User: The target is bacterial anthranilate synthase component 1: MTVHDRWVTTHPIAGTRWRGHTDEEDILLEKELLEDDKERAEHLMLVDLGRNDLGRVCVPGTVRVEDYSHIERYSHVMHLVSTVTGMLAEGRTALDAVTACFPAGTLSGARRCGRWS
The starting antibody Fv is: VH: DVQLQESGPSLVKPSQTLSLTCSVTGDSITNDYWSWIRKFPGNRLEYMGYVVDEELIYYNPSLKSRISITRDTSKNQYYLDLNSVTTEDTATYYCANGNVGYWGQGTLVTVSA VL: DIVLTQSPATLSVTPGNSVSLSCRASQSVSIQVHWYQQKSHESPRLLIKYASFRASGIPSRFRGRGRGTRFRLSINSVETEDFGMYFCQQDLPDSTTFGGGTKLEIK

Predicted structure:
């Protein structure tokens, strides 16, 4: 989660594969991840819940899913990642956004807001 | 395979509370969030709300003063209570999960004197 | 509230032909539009989530596009099982609404 000029940006992450040892293997792993029904369902749930968590601390109507379920590659892993943004309501702080996303540990609380900063 | 089934009265009198149960089989209700949706005569759909757990509940603002959605993990069920119904609440009520398109078969509830 | 306007209200098509269904929002909803199919005597079925992502088990002939206020659902080579009602939904956190639907029927 990041906050810049009262805009909060979160990156819900679900679904993981190791990186391939070859480009061909890496592409196959990406396809496998994109087509995995269980990972897709988990990612969808995390995005839906993550946007509503932000809705509690953002100006009504400003929370948007800007990108949904794209692959991000890292040194050793790849993930399904989405981007959710919103404008902090007046009187709310970055701590309020973290608190809205963090303490609800029923499904996968740490994942609902994506990467922690 | 997840299956959902609505149960409850098909007829409710005005000013009473409409109470419905959704029974979920094939998975634990703790693994998802769960929705109520209704379809009015004339094919208009309305999303009513969802429950994740006791702390994470969403209600459509148009219903917020009248609606309650709760769950019972020991029975693998979740519930809709809609207070102070009128004839305008006559609709087919569906339970559903929101992410994979599992829907119950729907139950028609008529509000009539 | 955000109004979703679906057009046309009815679309007649011969099986094998392709169609495109429109959903317009009264204000921007980014990509938060979802598409549902409902056949006679059946429950609704999710087709597309977040404008363009097919739900599990949905044939590749169904494709969604759009961002902002203009969204489309395309069905390439319509099959007889595709006839029925199609609804778009927007679900911004402070508002959730459905369009009035498009009926897809045999010509």
């Amino acid at each position: 989660m990041t906050v810049h000029d009262r805009w909060v940006t979160t990156h819900p992450i679900a679904g993981t594969r190791w990186r391939g040892h070859t480009d061909e293997e890496d592409i196959l792993l990406e396809k496998e991840l994109l087509e995995d029904d269980k990972e897709r369902a988990e990612h969808l749930m995390l995005v839906d819940l993550g946007r509503n968590d932000l809705g509690r601390v953002c100006v009504p109507g400003t929370v948007r899913v800007e990108d949904y379920s794209h692959i991000e590659r890292y040194s050793h892993v790849m993930h399904l990642v989405s981007t959710v943004t919103g404008m902090l309501a007046e009187g709310r702080t970055a701590l309020d956004a973290v608190t809205a996303c963090f303490p609800a540990g029923t499904l996968s609380g740490a994942r609902r807001c994506g990467r922690w900063s | 395979d997840v299956q959902l089934q609505e149960s409850g009265p098909s007829l409710v009198k005005p000013s009473q509370t409409l109470s419905l149960t959704c029974s979920v089989t094939g998975d634990s209700i703790t693994n998802d969030y769960w929705s109520w949706i209704r379809k009015f005569p004339g094919n208009r759909l309305e999303y009513m709300g969802y429950v994740v757990d006791e702390e994470l509940i969403y209600y459509n603002p148009s219903l917020k003063s009248r609606i309650s959605i709760t769950r019972d993990t020991s029975k693998n069920q979740y519930y809709l209570d809609l207070n102070s119904v009128t004839t305008e609440d006559t609709a087919t009520y569906y339970c559903a999960n929101g992410n994979v398109g599992y829907w119950g078969q729907g139950t028609l509830v008529t509000v009539s004197a | 509230d955000i109004v979703l306007t679906q057009s046309p209200a009815t679309l007649s098509v011969t099986p094998g032909n392709s169609v495109s269904l429109s959903c317009r929002a009264s204000q921007s909803v980014s990509i938060q539009v979802h598409w549902y199919q409902q056949k006679s005597h059946e429950s609704p079925r999710l087709l597309i989530k977040y404008a363009s992502f097919r739900a599990s088990g949905i044939p590749s002939r169904f494709r969604g596009r759009g961002r902002g206020t203009r969204f489309r659902l395309s069905i390439n080579s319509v099959e007889t099982e595709d006839f029925g009602m199609y609804f778009c939904q927007q679900d911004l956190p402070d508002s959730t609404t459905f369009g009035g639907g498009t009926k897809l029927e045999i010509k």
Where is the site?

Model: It spans a helical face, D37 to R56, and a loop and strand, P60 to S69. All structures and outcomes here are computed predictions, judged at the interface, rather than measurements. Antibody residues are labelled heavy or light and numbered sequentially along each chain; unlabelled residues are the target's.

User: Heavy N99 touches L44, light I31 touches V65 and D67, and light D94 touches P60. What do heavy N99W, light I31F and light D94I do?

Model: The design ranks far worse, with no reliable pose. The aromatic rings may crowd the interface, but no edit is isolated.

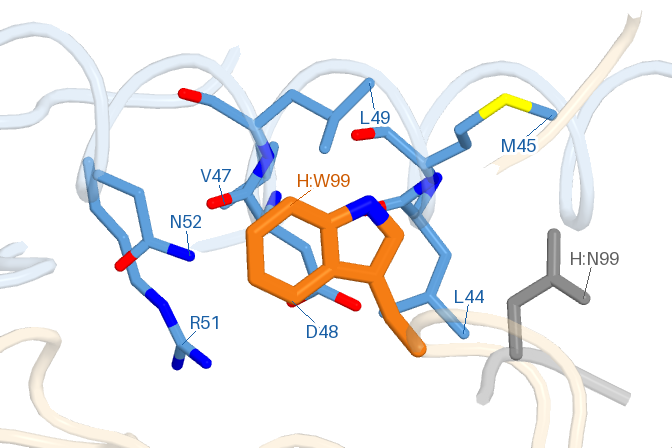
Heavy N99W overlaid on the parent's pose near L44 and D48, with the old side chain gray, the new orange and target residues blue. Here and below, any dashes link polar atoms that lie close in one sampled model; the text goes by what most predictions agree on, which may be fewer bonds.

User: Light Q32 hydrogen-bonds to the V65 backbone, and light D91 forms a salt bridge with R51. What about light Q32N and light D91K?

Model: The pair is predicted to be neutral, and the parent stays. The antibody docks differently, with light N32 against Y68 and light K91 grazing it, so this says little about their fit in the original pose.

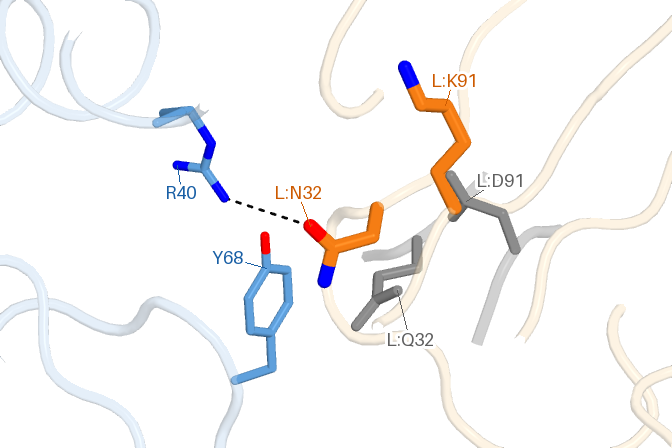
Light Q32N and light D91K near R40 and Y68, with the parent overlaid on the new pose.

User: Light I31 and light F53 lie along the strand, the latter on Y68. How do light I31T and light F53W fare?

Model: They are disfavored by the calculation. Placement is uncertain, so contacts cannot explain why.

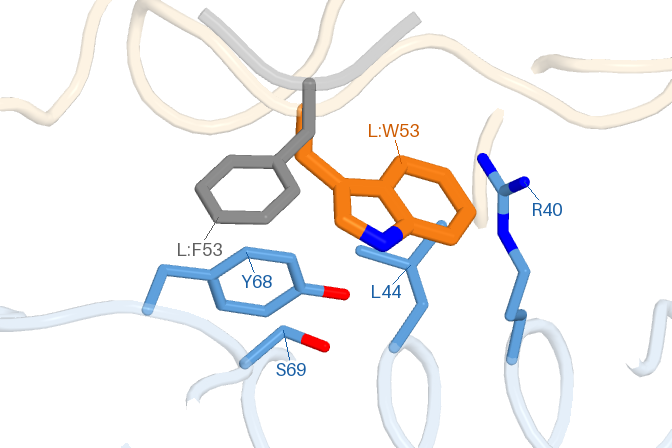
Light F53W near R40, L44, Y68 and S69.

User: What about heavy N99L, light I31L and light F53M, at positions touching L44, V65 and Y68 respectively?

Model: Predicted affinity is lower, and no dependable pose emerges. Hydrophobic character alone seems insufficient here.

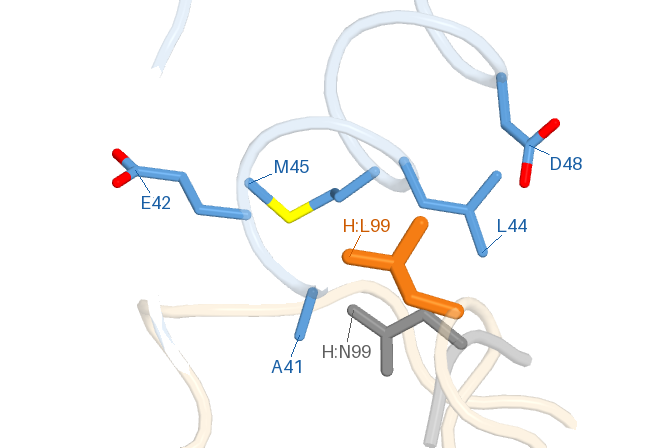
Heavy N99L near L44, M45 and D48.

User: Heavy L56 rests on R56, while heavy N99 and framework residue light K49 meet L44. What of heavy L56M, heavy N99V and light K49M?

Model: This design ranks better and becomes the parent. Heavy M56 lies against N52 and G55, heavy V99 brushes D48 and R51, and light M49 spans L44 and Y68. Light Y50 loses contacts with L44, V47 and D48. Methionine plausibly suits the nonpolar L44 and Y68 patch better than charged lysine, though the edits share the credit.

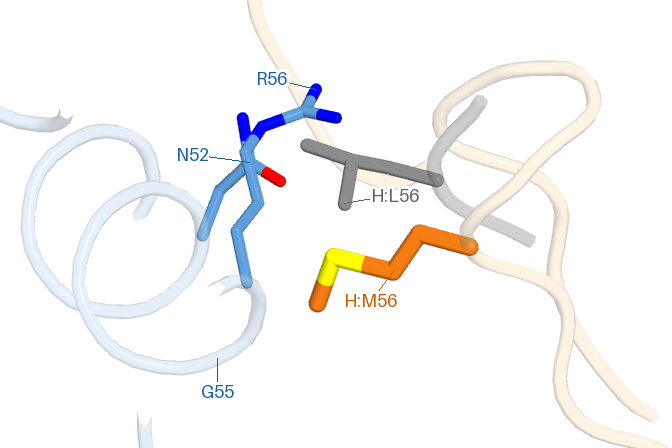
Heavy L56M near N52, G55 and R56, with the previous parent overlaid on the new pose.

User: Light M49 now touches that patch, and light D91 holds R51. What happens with light M49K and light D91A?

Model: The pair is predicted to be deleterious. The antibody relocates, pairing light K49 with E25 and the light A91 backbone with W18. Losing the R51 salt bridge may help release the original pose.

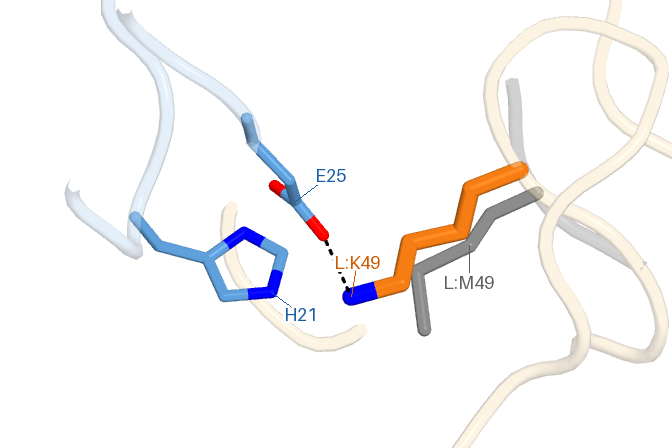
Light M49K near H21 and E25, with the parent overlaid on the new pose.

User: Light I31 covers V65 through D67, and light P93 grazes V63. How about light I31V and light P93K?

Model: Predicted affinity is far lower, with no trustworthy pose. Valine may cover less of the strand, and replacing proline may loosen CDR-L3.

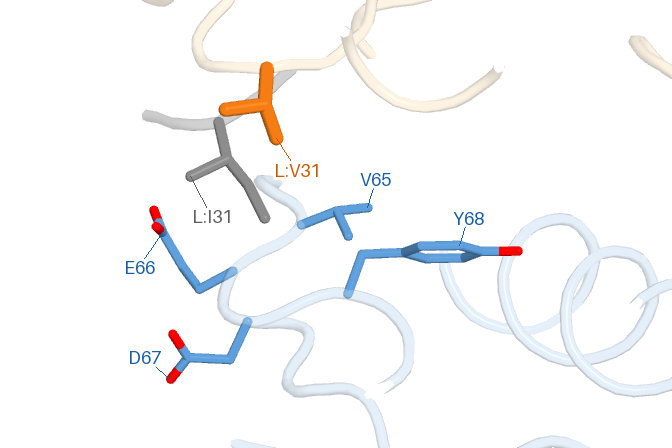
Light I31V beside V65, E66, D67 and Y68.

User: Heavy Y102 in CDR-H3 has no consistent target contact. What if heavy Y102L accompanies light P93L, beside V63?

Model: The design ranks worse. Neither leucine holds a contact, and the pose shifts, costing light-chain contacts with R64 and E66. The effect may be indirect, through loop shape.

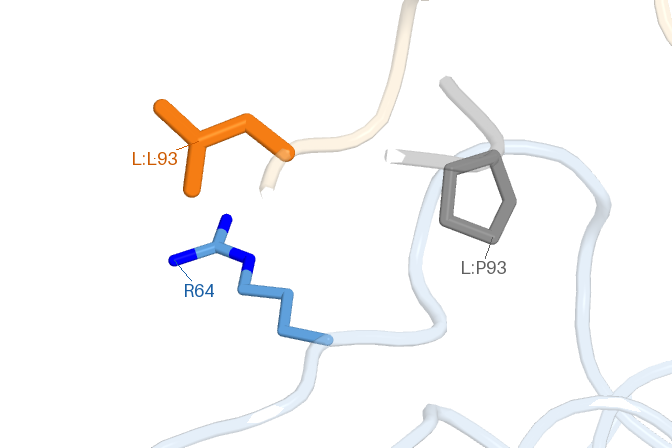
Light P93L near R64, with the parent overlaid on the new pose.

User: Light D91 pairs with R51, while light L92 skims G61, V63 and R64. What do light D91H and light L92Y do?

Model: They are strongly disfavored by the calculation. In a different pose, light H91 brushes M45 and light Y92 meets L49. The aspartate again seems to help set the orientation.

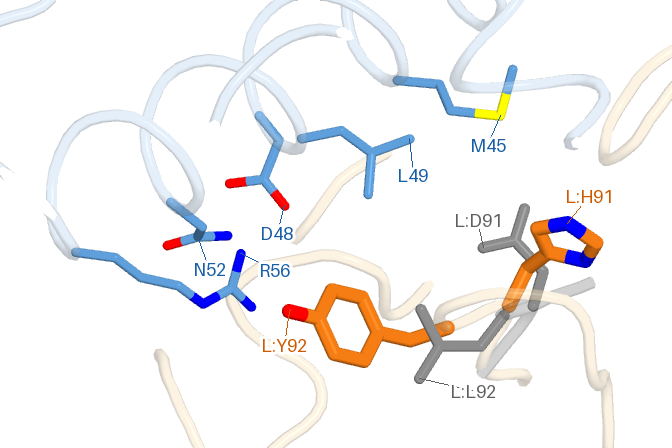
Light L92Y and light D91H near M45, D48 and L49, with the parent overlaid on the new pose.

User: Heavy Y33 touches N52, light S56 hydrogen-bonds to D37, and light D91 holds R51. What about heavy Y33G, light S56A and light D91E?

Model: Together they are predicted to be highly damaging, and the pose is unresolved. Glutamate keeps the charge, but its extra length, the missing ring or the lost hydroxyl could each matter.

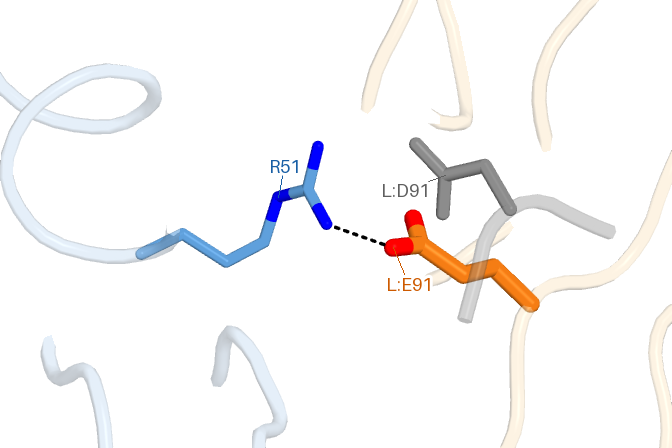
Light D91E beside R51.

User: Light Q32 contacts R64 and V65, and light S56 bonds to D37. How do light Q32N and light S56N fare?

Model: They are predicted to be beneficial and are carried forward. Light N32 keeps the V65 backbone bond, while light N56 rests on D37 and hydrogen-bonds to R40. Light P93 gains contact with R51, and light F53 leaves R40. The new hydrogen bond may help, though neither edit is isolated.

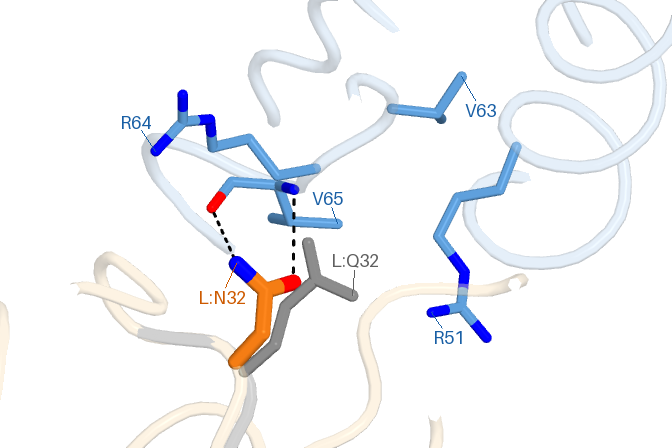
Light Q32N near R51, V63, R64 and V65.

User: Heavy D53 forms a salt bridge with R56, light S30 bonds to V65 and E66, and light N56 to R40. What of heavy D53W, light S30T and light N56G?

Model: That design ranks far worse. Heavy W53 lies on L49 and R56, light T30 keeps only the V65 bond, and light G56 scarcely reaches R40. Added packing probably cannot repay the lost polar interactions.

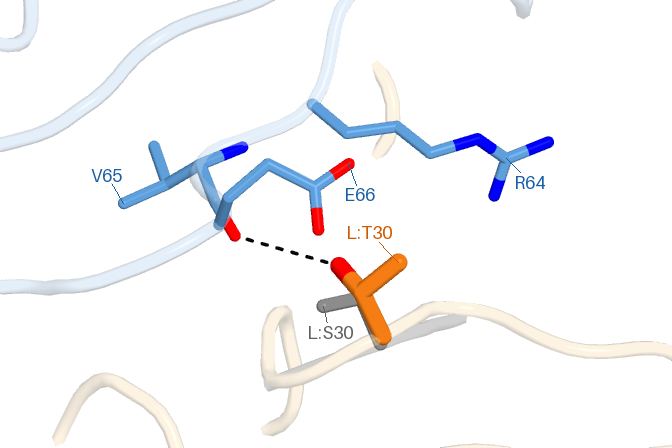
Light S30T beside R64, V65 and E66.

User: Heavy N31 brushes M45 and L49, and the light R54 backbone bonds to R40. What about heavy N31D and light R54D?

Model: Predicted affinity is higher, making this the parent. Heavy D31 grazes L49 and N52, and light D54 keeps the backbone bond. Contacts hardly explain the gain; added negative charge may suit this arginine-rich site.

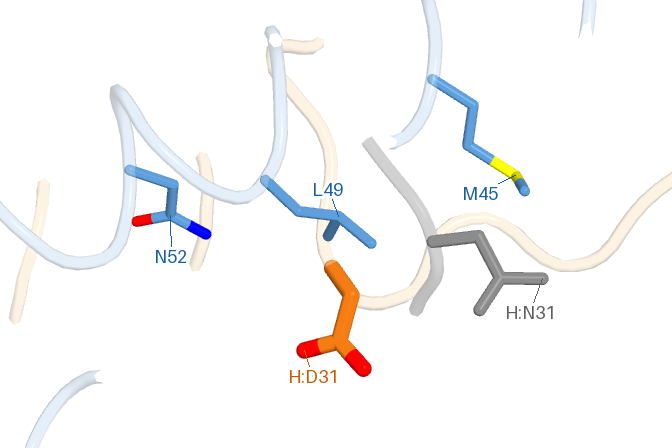
Heavy N31D near M45, L49 and N52.

User: Light N32 meets R64 and V65, light M49 meets L44 and Y68, and light N56 meets D37 and R40. What do light N32Q, light M49Q and light N56K do?

Model: The calculation strongly disfavors them. Light Q32 preserves its contacts, but light Q49 only skims the patch and light K56 loses the R40 bond. Heavy-chain bonds to N52 and D48 also vanish. Poorer nonpolar packing and a positive charge near R40 are plausible causes.

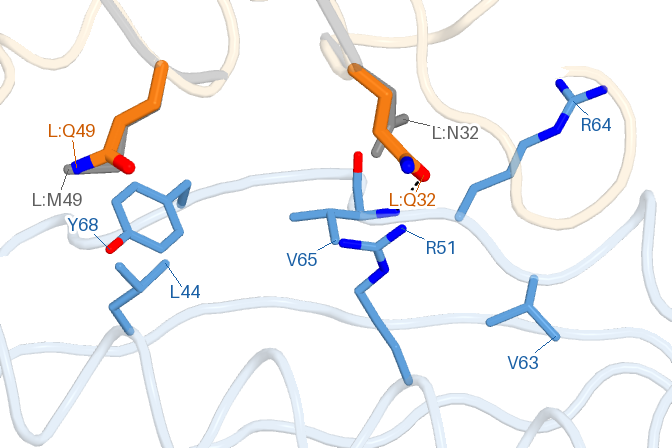
Light N32Q and light M49Q near L44, R64, V65 and Y68.

User: Light S28 grazes R64, and light P93 sits against R51 and V63. How about light S28Y and light P93K?

Model: The design ranks far worse and has no credible pose. Lysine may repel R51, but the leucine design also fares poorly, suggesting that proline's shape matters.

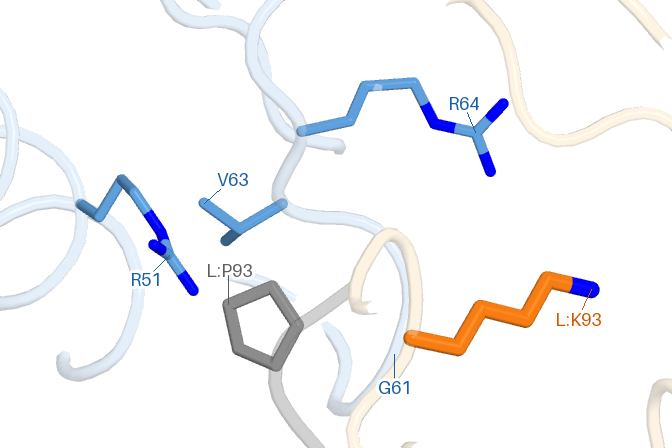
Light P93K overlaid on the parent's pose near R51 and V63.

User: Which design is best overall?

Model: The one carrying heavy N31D, L56M and N99V with light Q32N, K49M, R54D and S56N. It ranks far better than the start, with a confidently predicted interface: VH: DVQLQESGPSLVKPSQTLSLTCSVTGDSITDDYWSWIRKFPGNRLEYMGYVVDEEMIYYNPSLKSRISITRDTSKNQYYLDLNSVTTEDTATYYCANGVVGYWGQGTLVTVSA VL: DIVLTQSPATLSVTPGNSVSLSCRASQSVSINVHWYQQKSHESPRLLIMYASFDANGIPSRFRGRGRGTRFRLSINSVETEDFGMYFCQQDLPDSTTFGGGTKLEIK

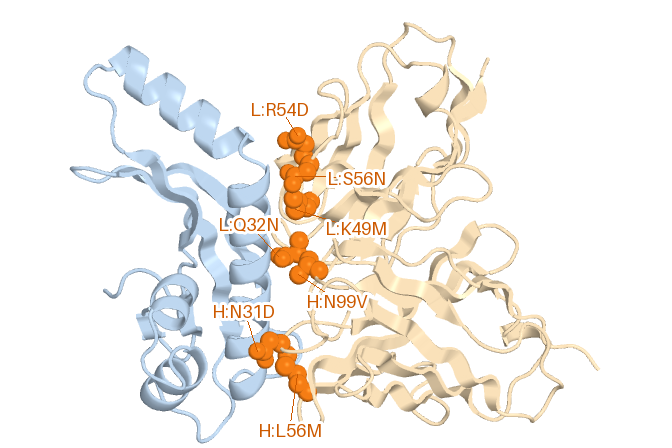
The final complex, with the target pale blue, the binder pale orange and side chains that differ from the start as orange spheres.

User: What does this target want from a binder?

Model: The predictions favor hydrophobic or aromatic side chains at light I31, M49, Y50 and F53, covering L44 and the strand around Y68, and at heavy Y33 and M56, against N52. They favor compact hydrogen-bonding groups at light S30, N32 and N56, facing E66, the V65 backbone and R40 respectively. Aspartates at light 91 and heavy 53 pair with R51 and R56.

They disfavor designs that strip these polar contacts, replace light I31 or light P93, put polar residues at light 49, or place leucine or tryptophan at heavy 99. Because the edits come in groups, each single-position preference remains an inference.